# Fitting a nanobody to phosphopantetheine adenylyltransferase

This site on phosphopantetheine adenylyltransferase from Bacteroidales mixes charged side chains, exposed backbone and hydrophobic patches. A binder has to cover the greasy surfaces while giving new partners to the polar groups it takes away from water.

Target: MTQVSTNKRTALFPGTFNPFTAGHADIARRGLAIFDELIIGVGINASKPKADAEAVLEPIRRLFAGEPRIRVEAYSGLTVDAARQFGATALLRGVRSAKDYDYERDMADINHQLSGIESVILFSKPELGAISSSVVRELQAYGVDTSAFLPK

Starting nanobody: QVQLQESGGGLVQAGSSLRLACAATGSDYPFDNFGWYRQAPGKQRGMVAIILPVGRSVYADSVKGRFTISRDNAKNTVYLQMNSLKPEDTATYYCHAELNLGMGNEDLVENYWGQGTQVTVSS

Co-folded model of the target and the binder:
Amino acid sequence: MTQVSTNKRTALFPGTFNPFTAGHADIARRGLAIFDELIIGVGINASKPKADAEAVLEPIRRLFAGEPRIRVEAYSGLTVDAARQFGATALLRGVRSAKDYDYERDMADINHQLSGIESVILFSKPELGAISSSVVRELQAYGVDTSAFLPK
Amino acid sequence: QVQLQESGGGLVQAGSSLRLACAATGSDYPFDNFGWYRQAPGKQRGMVAIILPVGRSVYADSVKGRFTISRDNAKNTVYLQMNSLKPEDTATYYCHAELNLGMGNEDLVENYWGQGTQVTVSS
């Protein structure tokens, strides 16, 4: 039986991810029900030290070391240019609220105008919707255990 | 324009209770997180409690079991019930509210602070 060759569907999941949370991990894993491959793209300012970027990337790479369909890459500049560079044909984003939706709708329209690349939105699970990188960083600054907000 | 107004502070004896409230106005969206922070003279501001939109709460160790944070999303108001107050709880208490305007985009986090309310606990 000859296997039918199919086009690979690759999405870029872009963000600053400082840190990557349980909410982000849920979106990434569910993205693989839609896409054959996922690139977690960590957006960095080109003026920031490389060591700062690696501190964000390394935990994510470790988390997905056993998942060959997920790559973790840094990028700078426009997200749609990174999508092209990485061979992604869509952007994956998550929304937790109507506020997130308003932002993501606007960004999806801009990115489509710039590139023709479509955005796919997944809705956060209710129990994960409140988790944010800013809360995690705040709690860590005060020495509070944040393991419940980080991916397993 | 977002404004946070604290109330409920005062002078009480050790062992007493107080309830702080913070009303948030001027946002087109519900706030994601509320928090209470405190600062005693000569000290850095410290976290007391944070409450997430779905009611999950995190407390500083020094107040666990004595303080309870709660929120009323319909009123955009956060509360701090302070029981078994001790002299070391004496501080200016500040309300904090956060709008997180994009998942995974830390540059889109807005932070708002109240002016503070004084809590003084005498021995």

Numbering is sequential along each chain rather than by an antibody scheme. All structures and outcomes here are computed predictions, untested by experiment.

## 1. L52->Y, V58->P, N100->D

Binder L52 rests on target A130, V135 and F149, and V58 on target L139 and F149. Binder N100 hydrogen-bonds to target R96 and K99. In the model, these mutations appear to compromise binding severely. No reliable pose emerges, and the cause cannot be assigned to any one change.

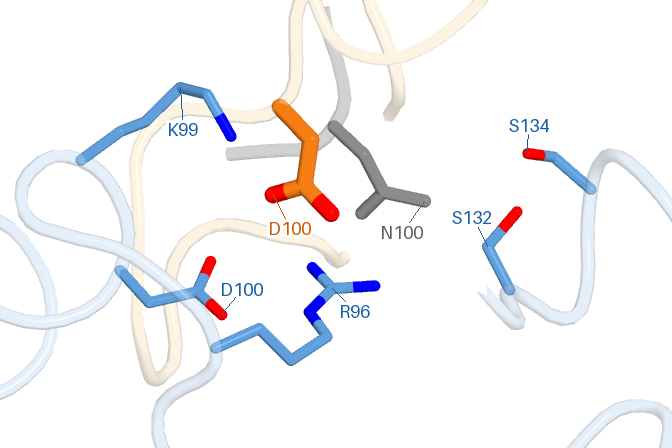
N100->D overlaid on the earlier pose, with the old side chain gray, the new orange, and target R96, K99 and S134 blue. The close-ups each come from a single predicted structure, whose polar contacts are dashed; the text counts only contacts that most of the models share.

## 2. E106->D

Binder E106 forms a salt bridge with target R137 and a backbone hydrogen bond with target T16. The mutation is predicted to leave the nanobody better able to bind, and is kept. Aspartate retains both interactions and adds a hydrogen bond to T16, probably because its shorter chain positions the carboxylate better.

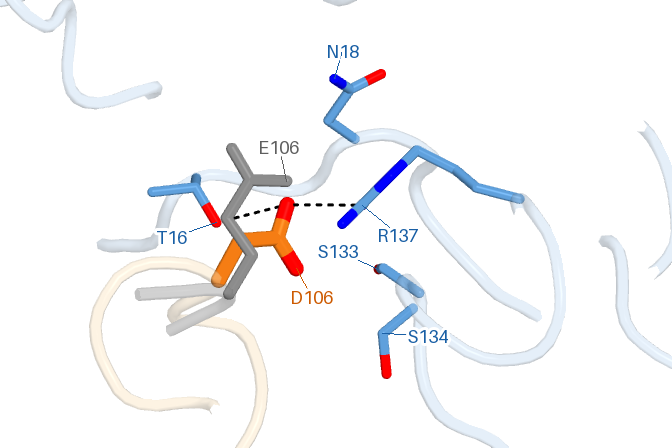
E106->D with target T16, N18 and R137.

## 3. V109->H

Binder V109 lies against target S134. The expected effect on affinity is detrimental, so valine stays. Histidine only grazes S134, and the salt bridge between binder D32 and target K99 disappears. The rigid ring may unsettle the fit.

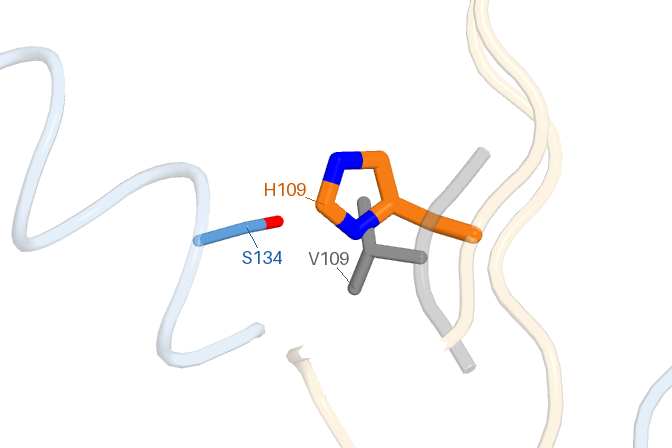
V109->H with target S134.

## 4. G102->S, G104->A

Binder G102 skims target R93, R96, D100 and Y103, while G104 bonds backbone to backbone with target T16. Compared with the best design so far, the pair is predicted to enhance affinity, and both carry forward. Serine hydrogen-bonds to target R93 and R96 and meets Y103; alanine holds T16 and reaches target F17. Together they may fill gaps and stiffen the CDR3 loop.

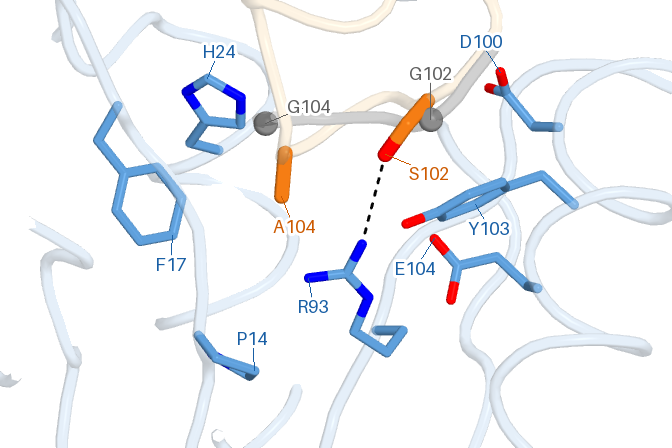
G102->S and G104->A with target F17, R93 and Y103.

## 5. L101->Y

Binder L101 leans on target K99. This variant outperforms the best design so far in the model and replaces it. Tyrosine still touches K99, while binder N100 switches a hydrogen bond from target S134 to R96. A flat ring plausibly covers lysine's hydrocarbon stem better.

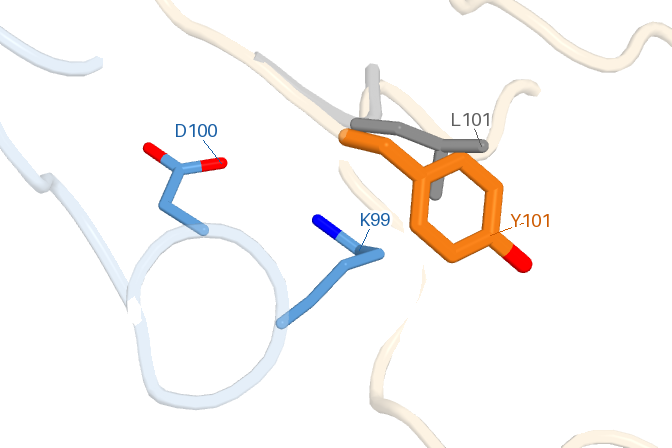
L101->Y with target K99 and D100.

## 6. E98->Y, L99->G, N105->H

Binder E98 and N105 hydrogen-bond to target S134 and R93 respectively, and binder L99 touches target K99. As a result of these mutations, much of the predicted affinity is lost, and they are dropped. The pose becomes uncertain. Lost polar partners or a floppier loop could each contribute.

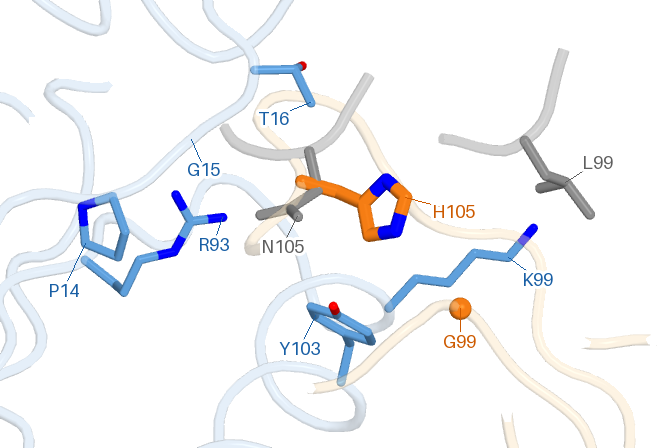
N105->H and L99->G with target T16, R93 and K99.

## 7. L52->W, Y101->K, A104->M

Binder L52 covers target A130, V135 and F149, Y101 meets target K99, and A104 fits against target T16 and F17. The trio appears to damage modelled binding badly and is discarded. With no trustworthy pose, crowding by the larger side chains and repulsion between lysines are only possibilities.

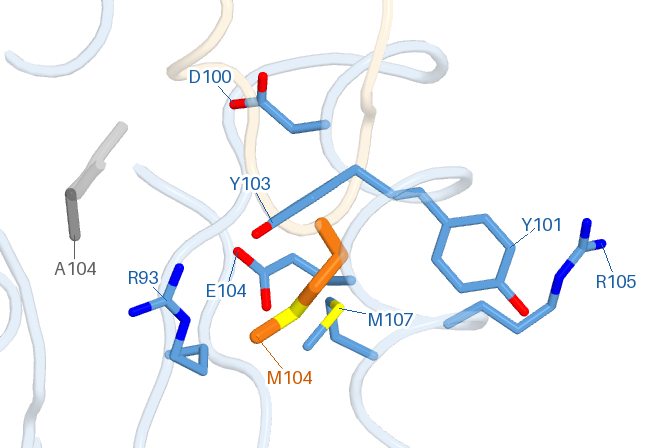
A104->M overlaid on the earlier pose, with target R93, Y103 and E104.

## 8. V109->E

Binder V109 now only brushes target S134. The mutation is expected to leave the nanobody about as able to bind, and is not kept here. Glutamate gains a salt bridge with target R137, but the cost of shedding water may cancel the benefit.

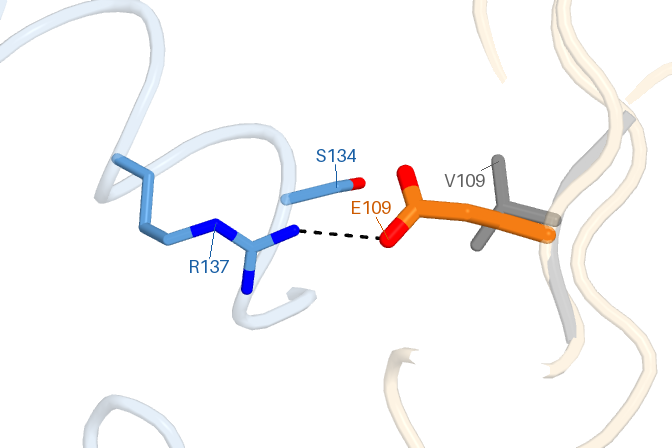
V109->E with target S134 and R137.

## 9. D32->N

In CDR1, binder D32 forms a salt bridge with target K99. The computed effect on affinity is strongly detrimental, so aspartate stays. The variant has no dependable pose. Asparagine is similar in size but neutral, which suggests that the charge matters.

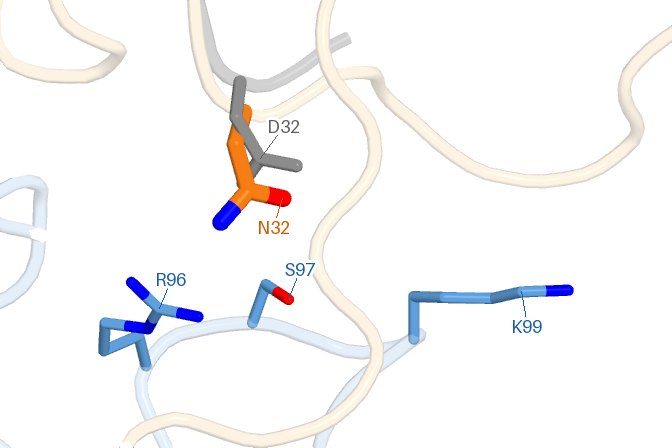
D32->N with target R96, S97 and K99.

## 10. N100->P

Binder N100 makes backbone hydrogen bonds with target R96 and K99, and also bonds to R96 through its side chain. Proline is predicted to reduce affinity sharply and is rejected. No convincing pose remains. Proline lacks a backbone NH and restricts the chain, so it probably distorts the loop.

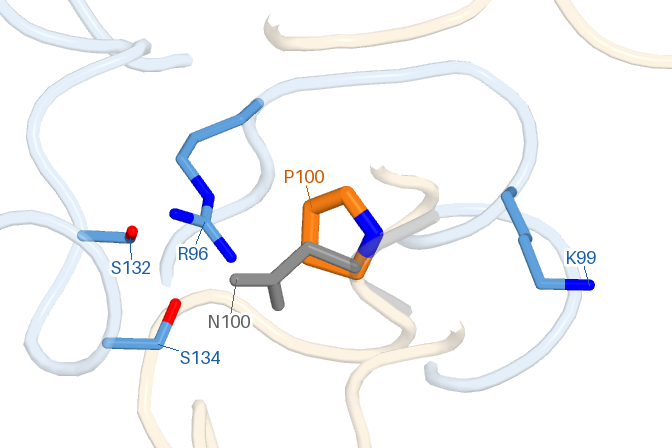
N100->P with target R96, K99 and S134.

## 11. V58->F, L108->A, V109->E

Binder V58 touches target L139, L108 meets target Y103, and V109 grazes target S134. In the prediction, this set outperforms the best design so far, and all three carry forward. Phenylalanine spans target L139 and F149, alanine retains Y103, and glutamate pairs with target R137. Since V109->E alone is about neutral, fuller hydrophobic packing at 58 is a plausible contributor, though no variant isolates it.

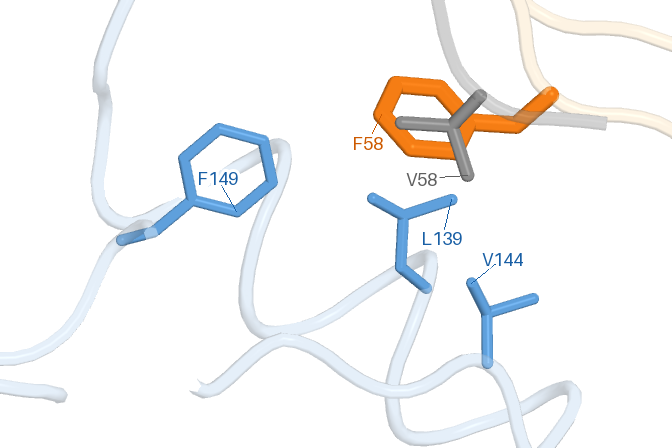
V58->F with target L139, V144 and F149.

## 12. M103->N

Binder M103 nestles among target G23, H24, I27, G94 and R96. With this mutation, a great deal of computed affinity is lost, so methionine stays. Asparagine finds no stable contact, and binder A104 loses its backbone bonds to target T16. The long nonpolar side chain likely anchors the surrounding loop.

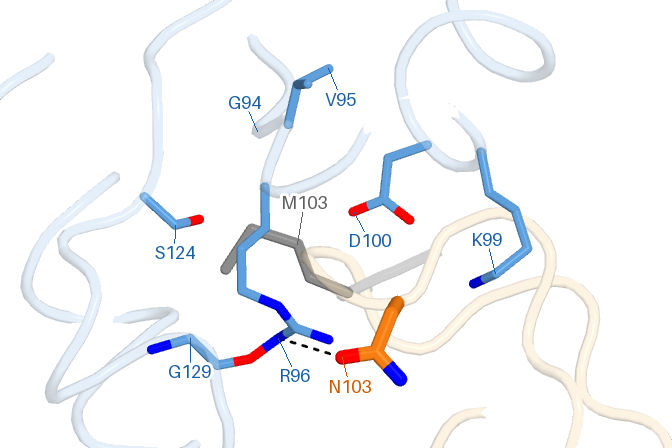
M103->N with target G94, V95 and R96.

## 13. Y101->W

Binder Y101 now lies against target K99 and Y103. In the model, tryptophan appears to be roughly neutral, and tyrosine stays. The larger ring touches the same residues, so its extra area seems to add little.

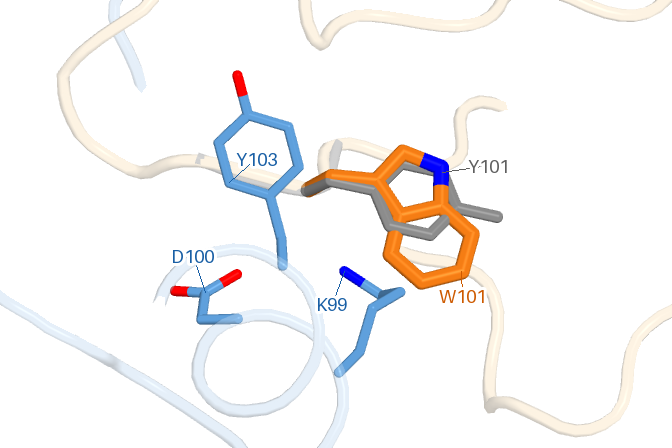
Y101->W with target K99, D100 and Y103.

## 14. L99->F, D106->V

Binder L99 touches target K99, while D106 bonds to target T16 and R137. This pair is predicted to leave the nanobody far less able to bind, and is dropped. Phenylalanine still meets K99, but valine hardly reaches target T16 and N45. The pose shifts, and binder D32 loses its salt bridge. Removing the carboxylate is a likely cause, although bulk at 99 may contribute.

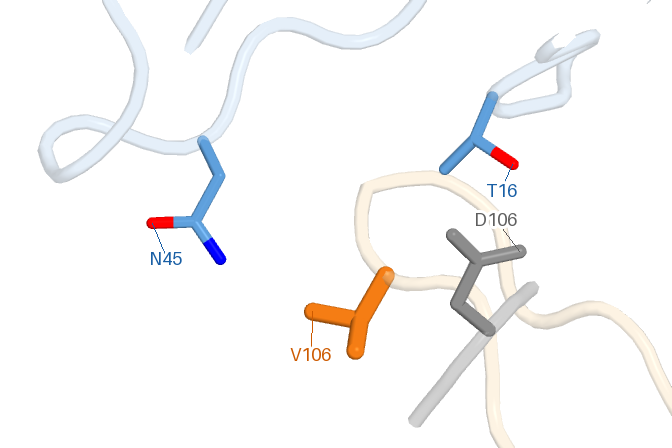
D106->V with target T16 and N45, the old binder overlaid on the new pose.

## 15. S102->L

Binder S102 hydrogen-bonds to target R93 and touches target Y103. The modelled effect on affinity is detrimental, so serine stays. Leucine gives up R93 and settles against target G94, V95 and R96, while binder M103 loses target G23 and H24. The neighbouring side chains may be competing for one pocket.

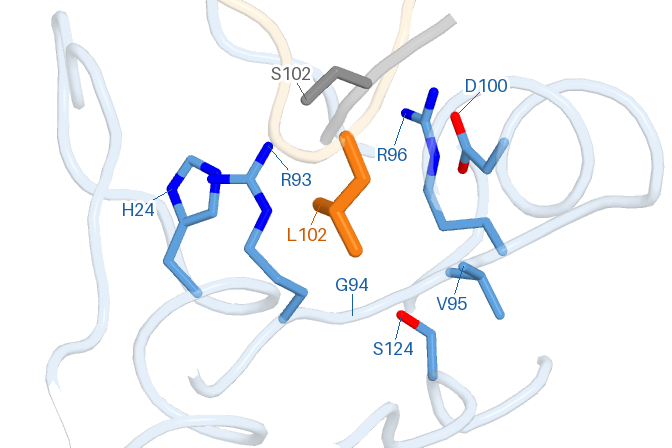
S102->L with target H24, R93, G94, V95 and R96.

## 16. Y101->F

The ring of binder Y101 contacts target K99 and Y103. Compared with the best design so far, phenylalanine is predicted to roughly preserve affinity, and tyrosine stays. Both contacts persist, suggesting that the hydroxyl is dispensable.

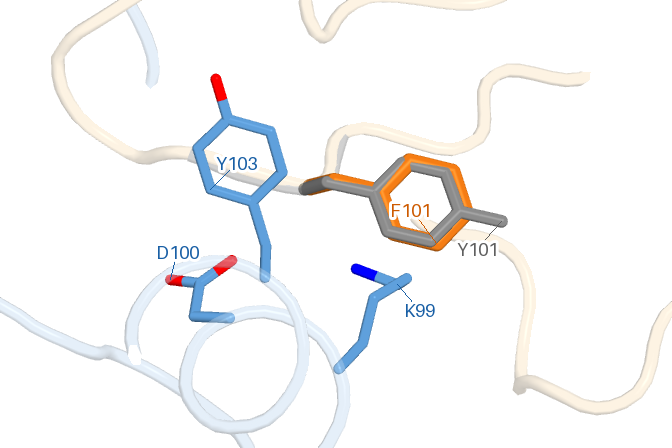
Y101->F with target K99, D100 and Y103.

## What this target wants

The best design overall is variant 11, which carries V58->F, L101->Y, G102->S, G104->A, E106->D, L108->A and V109->E. It is predicted to bind far better than the start, with a confidently modelled interface.

Final nanobody: QVQLQESGGGLVQAGSSLRLACAATGSDYPFDNFGWYRQAPGKQRGMVAIILPVGRSFYADSVKGRFTISRDNAKNTVYLQMNSLKPEDTATYYCHAELNYSMANDDAEENYWGQGTQVTVSS

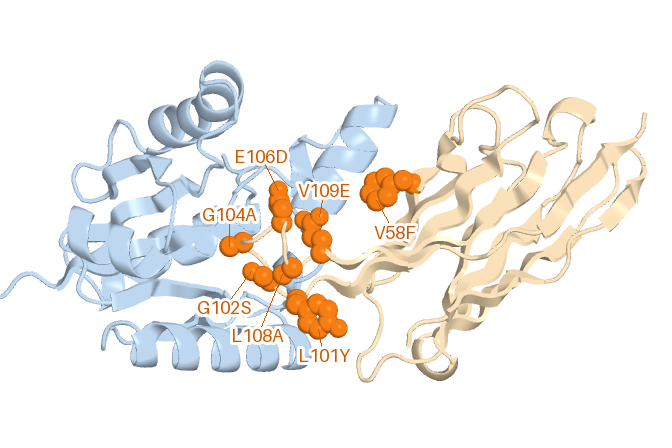
The final complex, with the target pale blue, the binder pale orange and side chains that differ from the start as orange spheres.

The predictions favor a CDR3 anchored by a long nonpolar side chain at binder position 103, flanked by small residues such as S102 and A104. Position 101 prefers an aromatic ring, with tyrosine, phenylalanine and tryptophan about equal. Acids at binder 32 and 106 pair with target K99 and R137, and aspartate beats glutamate at 106. Another acid at 109 adds little alone.

In CDR2, the favored design covers target V135, L139 and F149 with hydrophobic L52 and F58, while its framework residues Y37 and M47 meet target E138 and Y142.

The predictions argue against neutralizing binder D32, and against proline at 100, leucine at 102, a short polar residue at 103 or histidine at 109. Aromatics at 52 and valine at 106 are also suspect, though they appear only alongside other mutations.